# Reading a nanobody interface with an AsnC/Lrp ligand-binding domain

The starting design is a 125-residue nanobody against an AsnC/Lrp transcription regulator ligand-binding domain protein from unclassified Chloroflexota. All structures and binding effects here are computed predictions, with no experimental measurements behind them.

Target: MGLRAYFLVTLGDHMEQHKSIDMVRQLEEMPEVDFVDPVIGRRDMVIMVVAPVTVQATANKIRAREGIKDLEVLRVVSMLEHHHPSKREPVRVLVPSSV

Starting nanobody, numbered sequentially along the chain: QVQLQESGGGLVQPGGSLRLSCAASGFTVSRYLVGWFRQAPGKEREFVAASLWRWGLTNYADSVKGRFTISTDNAKNTVYLQMNSLNSGDTAVYYCAASKYYHFADRPATEYDYWGQGTQVTVSS

This is the structural model for those sequences.
């Protein structure tokens, strides 16, 4: 439920600059999204997601957006409570079977 | 293999204009820091301008602000430097450079990983 994942996102090579900037704002408005970090490199942004049901459902929702070329999911390993400088509380998860 | 190829240098009169081009291959100019440096004879290479196009960020050396404009054509994977109101102090070999690492400011040349061969700009009456 509070399943945590980083999404590594690449935008289309020819995506217009203003659409790239607007994409960050739109993603930040999604309830499942904790933060979006624009980055330099072969990826364009990193998204921290806290999913209520499955990480895959959130990934599919974002992939369907115009301008998303690729999205890689890195599921966070749920160990002891992390000392993260996030403004959101770690979410305790009761995870149903997912597929 | 990352490659950068400058073009567009030449001889120009004071007050004139030139547009330099930096054609890139092996990486996408829109998501990396791409900059222009210049080196006059007997001087160290100095920062001119840099762009992180994807996120709309640009920076210029004080000596060129208002006269030079960096821009990007993503379809051609090419970065431009429009140089207006040129004076003799602008005479130099101009280099295109790219960095794998993010430090968006006027950065020393040592922070750039890839360099072009340079193109000569000469401003003379």
């Amino acid at each position: 439920m509070g399943l945590r994942a980083y999404f590594l996102v690449t935008l289309g090579d020819h995506m217009e600059q203003h659409k790239s900037i607007d994409m960050v704002r739109q993603l930040e408005e999604m309830p499942e999204v904790d933060f979006v970090d624009p980055v330099i490199g072969r990826r364009d942004m990193v998204i921290m997601v806290v999913a209520p049901v499955t990480v895959q459902a959130t990934a599919n929702k974002i992939r369907a957006r115009e301008g998303i070329k690729d999205l890689e999911v890195l599921r966070v390993v749920s160990m002891l409570e992390h000392h993260h400088p996030s403004k959101r509380e770690p979410v305790r998860v009761l995870v149903p079977s997912s597929v | 293999q990352v490659q950068l190829q400058e073009s567009g240098g030449g001889l120009v009169q004071p007050g004139g204009s030139l547009r330099l081009s930096c054609a890139a291959s092996g990486f996408t100019v829109s998501r990396y820091l791409v900059g222009w440096f210049r080196q006059a004879p007997g001087k160290e290479r100095e920062f001119v301008a840099a762009s992180l196009w994807r996120w709309g960020l640009t920076n210029y050396a004080d000596s060129v602000k208002g006269r030079f404009t960096i821009s990007t054509d993503n379809a051609k994977n090419t970065v431009y430097l429009q140089m207006n109101s040129l004076n003799s102090g602008d005479t130099a070999v101009y280099y295109c450079a790219a960095s794998k690492y993010y430090h968006f400011a006027d950065r020393p040349a040592t922070e750039y990983d890839y360099w072009g061969q340079g193109t000569q700009v000469t401003v003379s009456s």

In CDR1, binder Arg31 forms salt bridges with target Asp13 and Asp44, while binder Tyr32 rests against target Gly41. In CDR2, Leu52 meets target Ile40, and Trp53 lies along target Glu16 and Gln17. Binder Arg54 pairs with target Asp44 and hydrogen-bonds to Ser20 and the Gly12 and Met15 backbone. Binder Trp55 sits against target Ser20, Ile21, Val24, Pro38 and Asp44, hydrogen-bonding to the Val39 backbone. From CDR3, Tyr102 reaches target Ile40.

Every swap is in the binder, and each variant is built on the best design so far, called the reference.

1. With Arg31Lys, Tyr32Phe, Trp55Phe and Gly56His, binding is expected to decrease relative to the reference. No reliable pose emerges, so explanations are inferences from the old contacts. Lysine keeps the charge but has fewer hydrogen-bond donors for the target's aspartates, and Phe55 lacks the indole NH that can bond to target Val39. The reference stays.

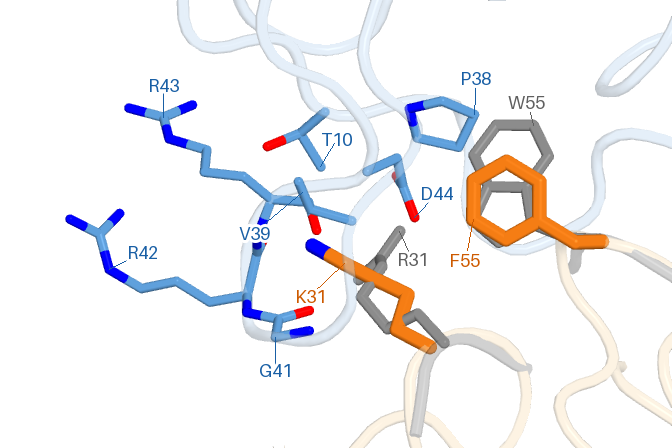
Trp55Phe and Arg31Lys overlaid on the earlier pose near target Pro38, Val39 and Asp44, with old side chains gray, new ones orange and target residues blue. Each close-up shows one of several predicted models, with close polar atoms joined by dashes; the text goes by what most predictions agree on, which may be fewer bonds.

2. The binder bearing Tyr32Leu, Arg54Ile, Gly56Lys and Tyr102Trp is predicted to underperform the reference, and its placement is uncertain. Isoleucine cannot reproduce Arg54's salt bridge to target Asp44 or its side-chain hydrogen bonds. That is a plausible cost, though the other swaps may contribute. None is kept.

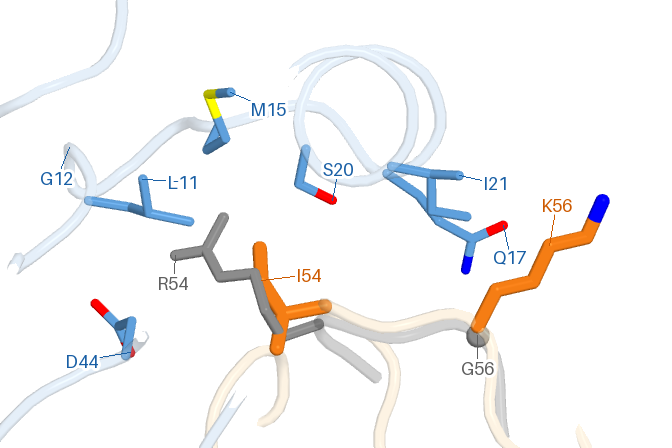
Arg54Ile and Gly56Lys near target Gly12, Gln17, Ser20 and Asp44.

3. With Ser30Ala, Tyr32Trp, Trp53Tyr and Trp55Phe, the binder is expected to engage the target less tightly than the reference. The model finds no dependable arrangement. Phe55 may cover the patch around target Ile21, Val24 and Pro38 less fully than tryptophan, but the swaps cannot be judged separately. The set is dropped.

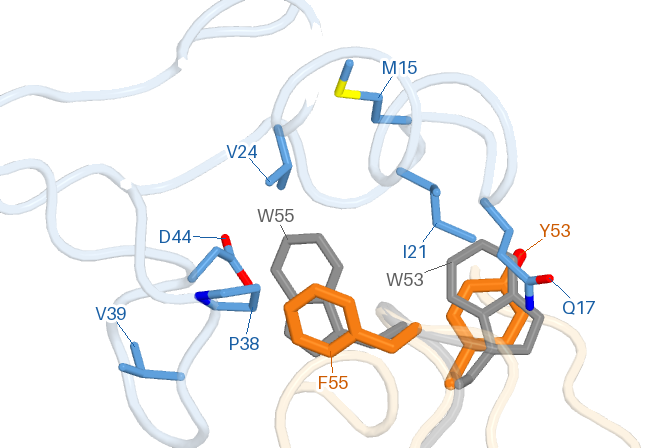
Trp55Phe and Trp53Tyr overlaid on the earlier pose near target Gln17, Ile21 and Pro38.

4. Once Arg31Tyr, Tyr32Asn, Leu33Glu and Gly56Ile are in, predicted binding falls below the reference. The pose is unresolved. CDR1 loses the positive charge that paired with target Asp13 and Asp44 and gains a carboxylate near hydrophobic target Ile40, either of which could hurt. The reference holds.

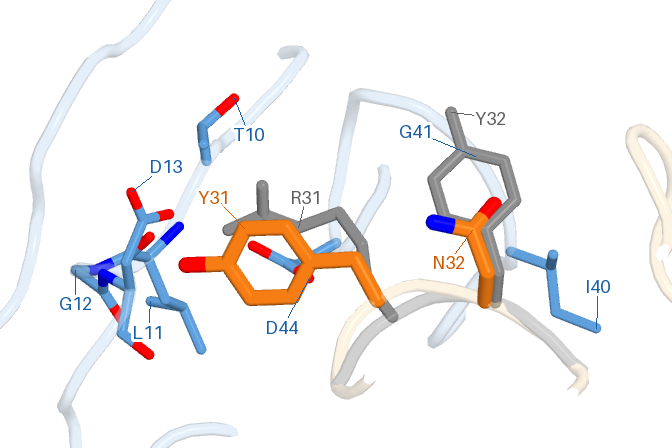
Arg31Tyr and Tyr32Asn overlaid on the earlier pose near target Asp13, Gly41 and Asp44.

5. The variant bearing Leu52Met and Arg54Asp does worse than the reference in the prediction, with no trustworthy pose. Methionine preserves the hydrophobic character facing target Ile40. The charge reversal is the likelier problem, since it puts an acid where arginine paired with target Asp44. Neither swap is kept.

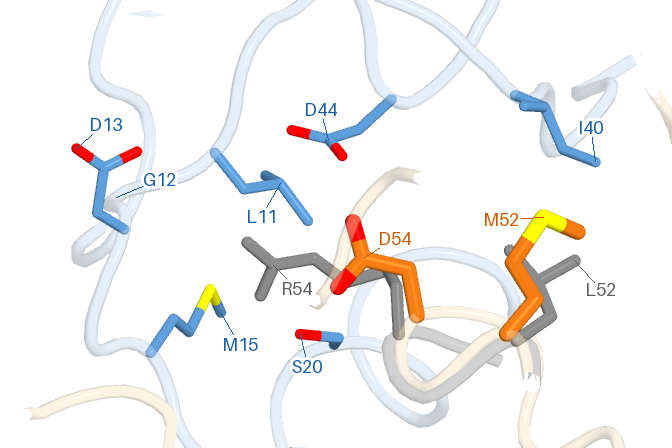
Arg54Asp and Leu52Met overlaid on the earlier pose near target Ser20, Ile40 and Asp44.

6. With Thr28Ala, Leu52Phe and Trp53Tyr, the binder is predicted to engage the target far more tightly than the reference. Ala28 settles against target Asp13, which threonine only grazed, and Phe52 offers target Ile40 a broader hydrophobic face. Tyr53 gives up contact with target Glu16 but keeps its main-chain hydrogen bond to Gln17 and adds one to that residue's backbone. Binder Ser30 and framework Asn74 now bond to the target's Asp13 backbone, while binder Arg31 trades its backbone partner Leu11 for Arg42 and loses some packing. The binder seems to seat better overall, though no single swap can take the credit. All three carry forward.

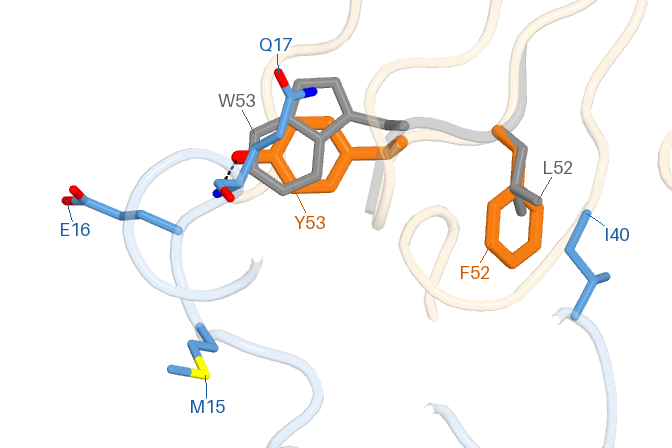
Trp53Tyr and Leu52Phe near target Glu16, Gln17 and Ile40, with the old binder overlaid on the new pose.

7. With Arg31Tyr and Gly56Asn, binding is expected to drop relative to the reference. Tyr31 lies against target Thr10, Asp13 and Asp44 and hydrogen-bonds to Asp13 and the Leu11 backbone, while Asn56 meets target Gln17. These contacts apparently do not make up for arginine's lost salt bridges. The reference stays.

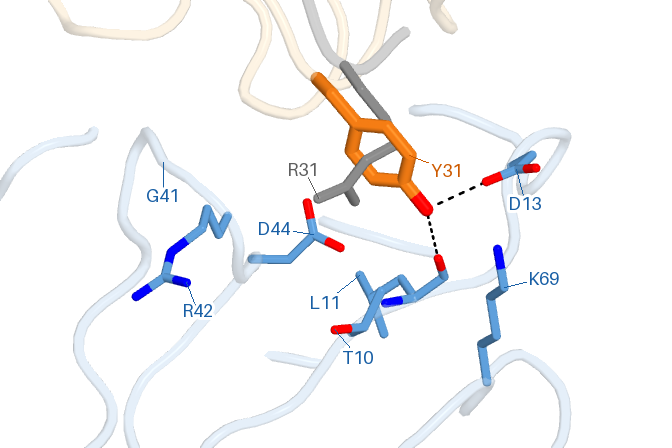
Arg31Tyr near target Thr10, Leu11, Asp13 and Asp44.

8. The binder bearing Ala28Val, Arg54Tyr, Leu57Ile and Tyr102Phe is predicted to underperform the reference badly, and cannot be placed reliably. The other swaps are fairly conservative, so suspicion falls on Tyr54, a neutral ring that cannot form a salt bridge with target Asp44. The set is discarded.

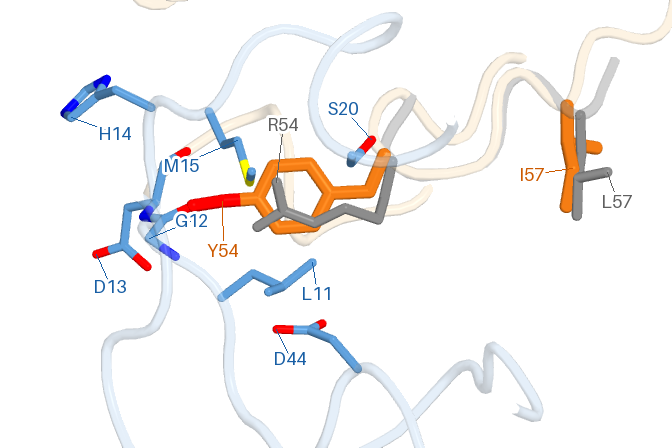
Arg54Tyr and Leu57Ile with target Leu11, Gly12, Ser20 and Asp44.

9. With Arg31Glu, Phe52Leu and Tyr101Lys, the modelled grip on the target is far weaker than the reference's. No convincing pose appears. Glu31 would probably repel target Asp13 and Asp44, and Leu52 takes away the ring against target Ile40. None carries forward.

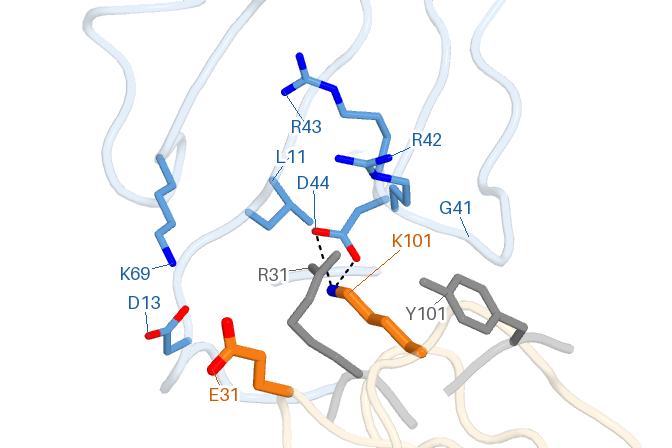
Arg31Glu and Tyr101Lys near target Asp13, Arg42 and Asp44.

10. Once Leu33Ile and Tyr101Glu are introduced, binding is expected to increase relative to the reference. Neither new residue touches the target steadily, although binder Arg31 gains packing against target Asp13. Tyr101 brushed target Arg42, so a negative charge there might help at a distance, but the contacts do not really explain the gain. Both swaps join the reference.

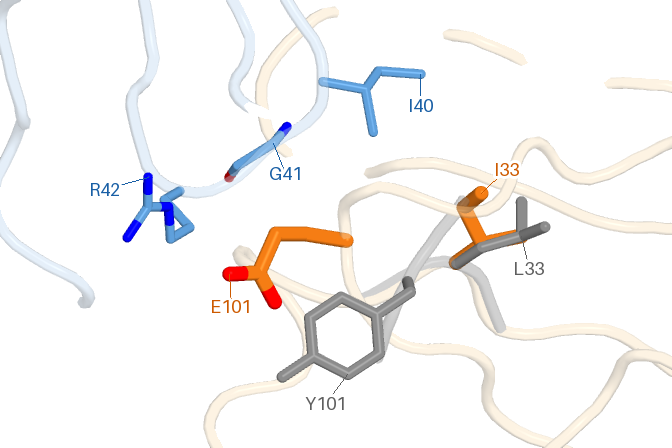
Tyr101Glu and Leu33Ile near target Ile40, Gly41 and Arg42, with the old binder overlaid on the new pose.

11. The variant bearing Trp55Ile, Leu57Phe and Glu101Met falls far short of the reference in the prediction, and its pose is uncertain. Trp55 spanned the target's Ile21, Val24 and Pro38 while bonding to the Val39 and Asp44 backbone. Isoleucine is hydrophobic too, but likely too small, and its side chain has no donor. The reference holds.

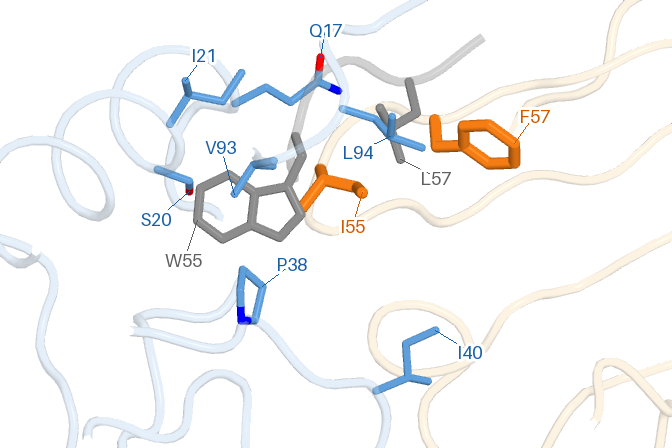
Trp55Ile and Leu57Phe near target Ser20, Ile21, Pro38 and Ile40.

12. With Arg31Glu, Tyr53Glu and Tyr102Leu, the binder is expected to hold the target much less tightly than the reference. The model settles on no pose. New acids face a surface already carrying target Asp13, Glu16 and Asp44, so repulsion is a reasonable guess, along with losing the ring beside target Gln17. Nothing is kept.

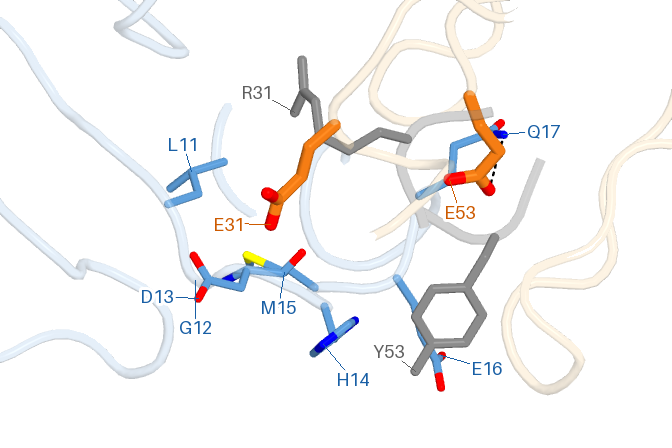
Arg31Glu and Tyr53Glu near target Asp13, Glu16 and Gln17.

13. With Arg31Glu, Phe52Trp, Arg54Lys and Gly56Arg, predicted binding drops far below the reference, without a credible pose. Both arginines that paired with target Asp44 are gone. Positive charge at 54 and 56 does not rescue the variant, perhaps because this site needs precise hydrogen-bond geometry as well. The reference stays.

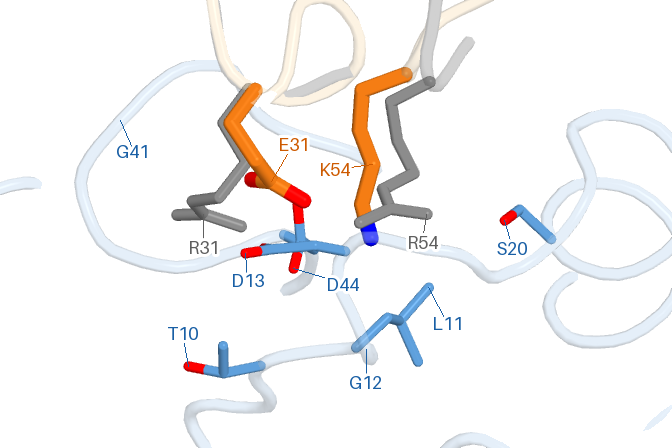
Arg54Lys and Arg31Glu overlaid on the earlier pose near target Asp13, Ser20 and Asp44.

14. The binder bearing Ala28Ser, Lys100Gln, His103Asp and Thr110Asn is predicted to outperform the reference. Ser28 stays against target Asp13, and the CDR3 positions have no steady target contact before or after. Binder Arg31 actually loses its packing against target Asp13 and its bond to the Arg42 backbone, so the contacts leave the gain unexplained. All four carry forward.

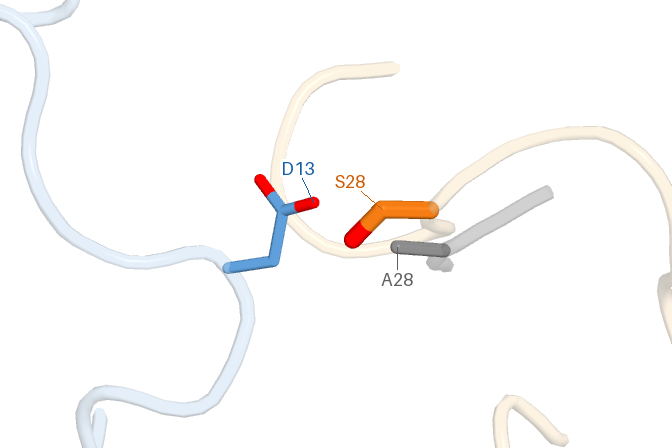
Ala28Ser beside target Asp13.

15. With Arg31Gln and Tyr53Ile, the binder is expected to engage the target far less tightly than the reference. Gln31 only skims target Asp13, and its salt bridges are gone. Ile53 keeps the main-chain bond to target Gln17 but loses tyrosine's packing and additional hydrogen bond. Binder Arg54 and Asn74 also lose their bonds to target Ser20 and Asp13, respectively, and new contacts with target Leu11 and His14 apparently cannot compensate. Both swaps are dropped.

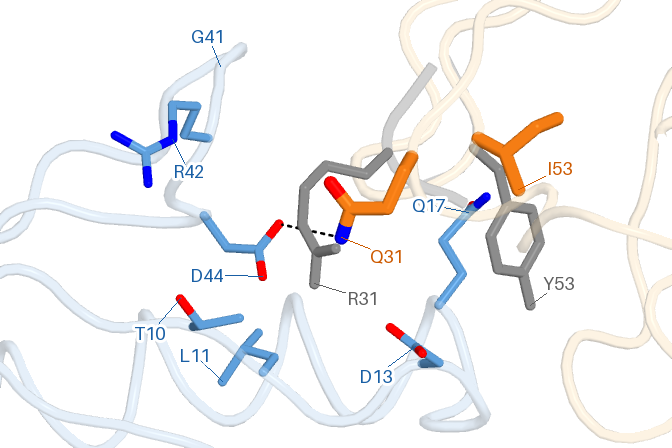
Arg31Gln and Tyr53Ile near target Asp13, Gln17 and Asp44.

16. Once Arg31His, Arg54Phe and Tyr102Ile are in, binding is expected to decrease sharply relative to the reference. His31 hydrogen-bonds to target Asp13 and Asp44, Phe54 lies against target Leu11, Ser20 and Asp44, and Ile102 meets target Ile40 where tyrosine met Gly41. The site stays occupied but the arginine salt bridges vanish, suggesting that filling it is not enough. The reference holds.

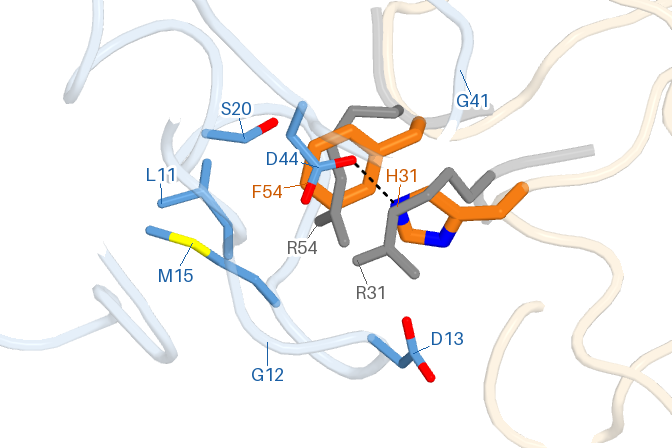
Arg54Phe and Arg31His near target Leu11, Asp13, Ser20 and Asp44.

17. The variant bearing Tyr53Arg, Arg54Lys, Leu57Gly and Phe104Met fares far worse than the reference in the prediction, with no dependable placement. Lysine probably cannot link target Gly12, Met15, Ser20 and Asp44 as arginine's forked guanidinium does. The ring beside target Gln17 also goes, as do light contacts with target Ile40. None is kept.

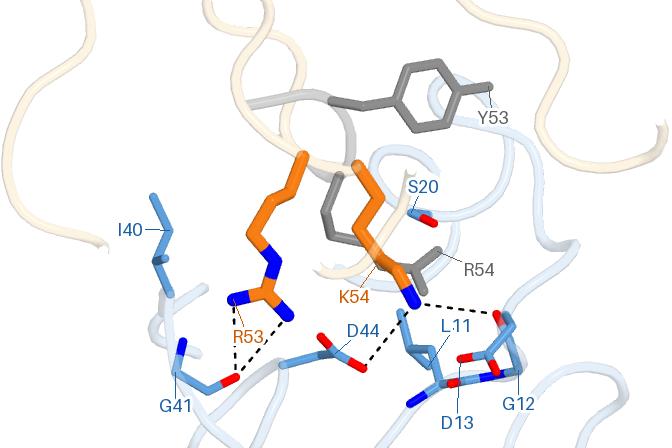
Arg54Lys and Tyr53Arg near target Gly12, Ser20 and Asp44.

18. With Leu57Val and Phe104Tyr, the binder is predicted to engage the target less tightly than the reference. Both positions lose their faint contact with target Ile40, and binder Arg54 loses packing against target Asp44. Binder Arg31 and Tyr102 gain contacts, however, so the cause is unclear. The reference stays.

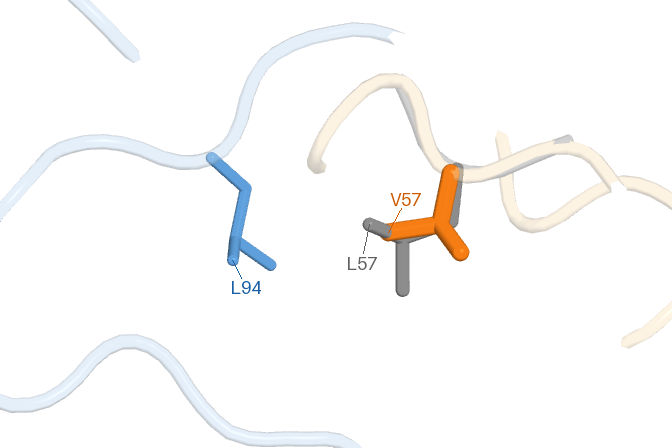
Leu57Val with target Leu94, the old binder overlaid on the new pose.

19. With Val34Ile, Ser99Arg, Tyr102Gly and Glu111Ala, binding is expected to rise relative to the reference. Positions 34, 99 and 111 make no steady target contact. Gly102 gives up tyrosine's contact with target Gly41 and just brushes Ile40, while binder Ile33 now rests against that isoleucine. Removing the ring may let the loops settle closer, though no swap is isolated. All four are kept.

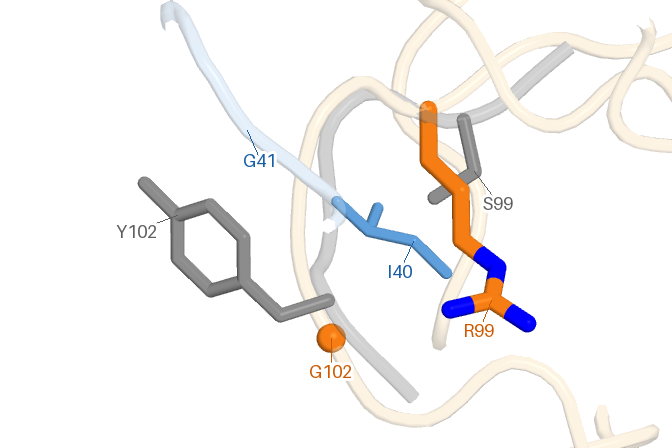
Tyr102Gly and Ser99Arg near target Ile40 and Gly41.

Variant 19 is the best design overall, predicted to bind far better than the start and with a confidently modelled interface. It carries Thr28Ser, Leu33Ile, Val34Ile, Leu52Phe, Trp53Tyr, Ser99Arg, Lys100Gln, Tyr101Glu, Tyr102Gly, His103Asp, Thr110Asn and Glu111Ala.

Final nanobody: QVQLQESGGGLVQPGGSLRLSCAASGFSVSRYIIGWFRQAPGKEREFVAASFYRWGLTNYADSVKGRFTISTDNAKNTVYLQMNSLNSGDTAVYYCAARQEGDFADRPANAYDYWGQGTQVTVSS

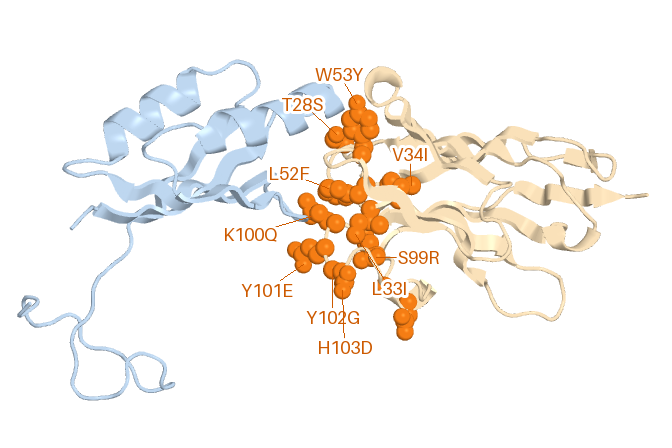
The whole final complex, with the target pale blue, the binder pale orange and side chains that differ from the start as orange spheres.

For this target, the predictions favor a core of binder Arg31, Arg54 and Trp55. The arginines pair with target Asp44, with Arg31 also reaching Asp13 and Arg54 bonding to Ser20 and the Gly12 backbone. Trp55 combines a broad surface against target Ile21, Val24 and Pro38 with backbone hydrogen bonding. Every variant replacing one of these does worse, though always alongside other swaps.

Around that core, the favored binder has Phe52 and Ile33 against target Ile40, Tyr53 along target Gln17, and a small residue at 28 beside target Asp13, whose backbone bonds to binder Ser30 and Asn74. CDR3 looks more adaptable: Gln100 ends up against target Gly41 and Arg42, and position 102 needs no ring.

The predictions argue against acids at binder positions 31, 53 and 54, against neutral residues or even lysine in place of the two arginines, and against shrinking Trp55. Binder Tyr32, Gly56 and Leu57 change only in losing variants, so leaving them alone is the cautious choice, although their individual roles are untested.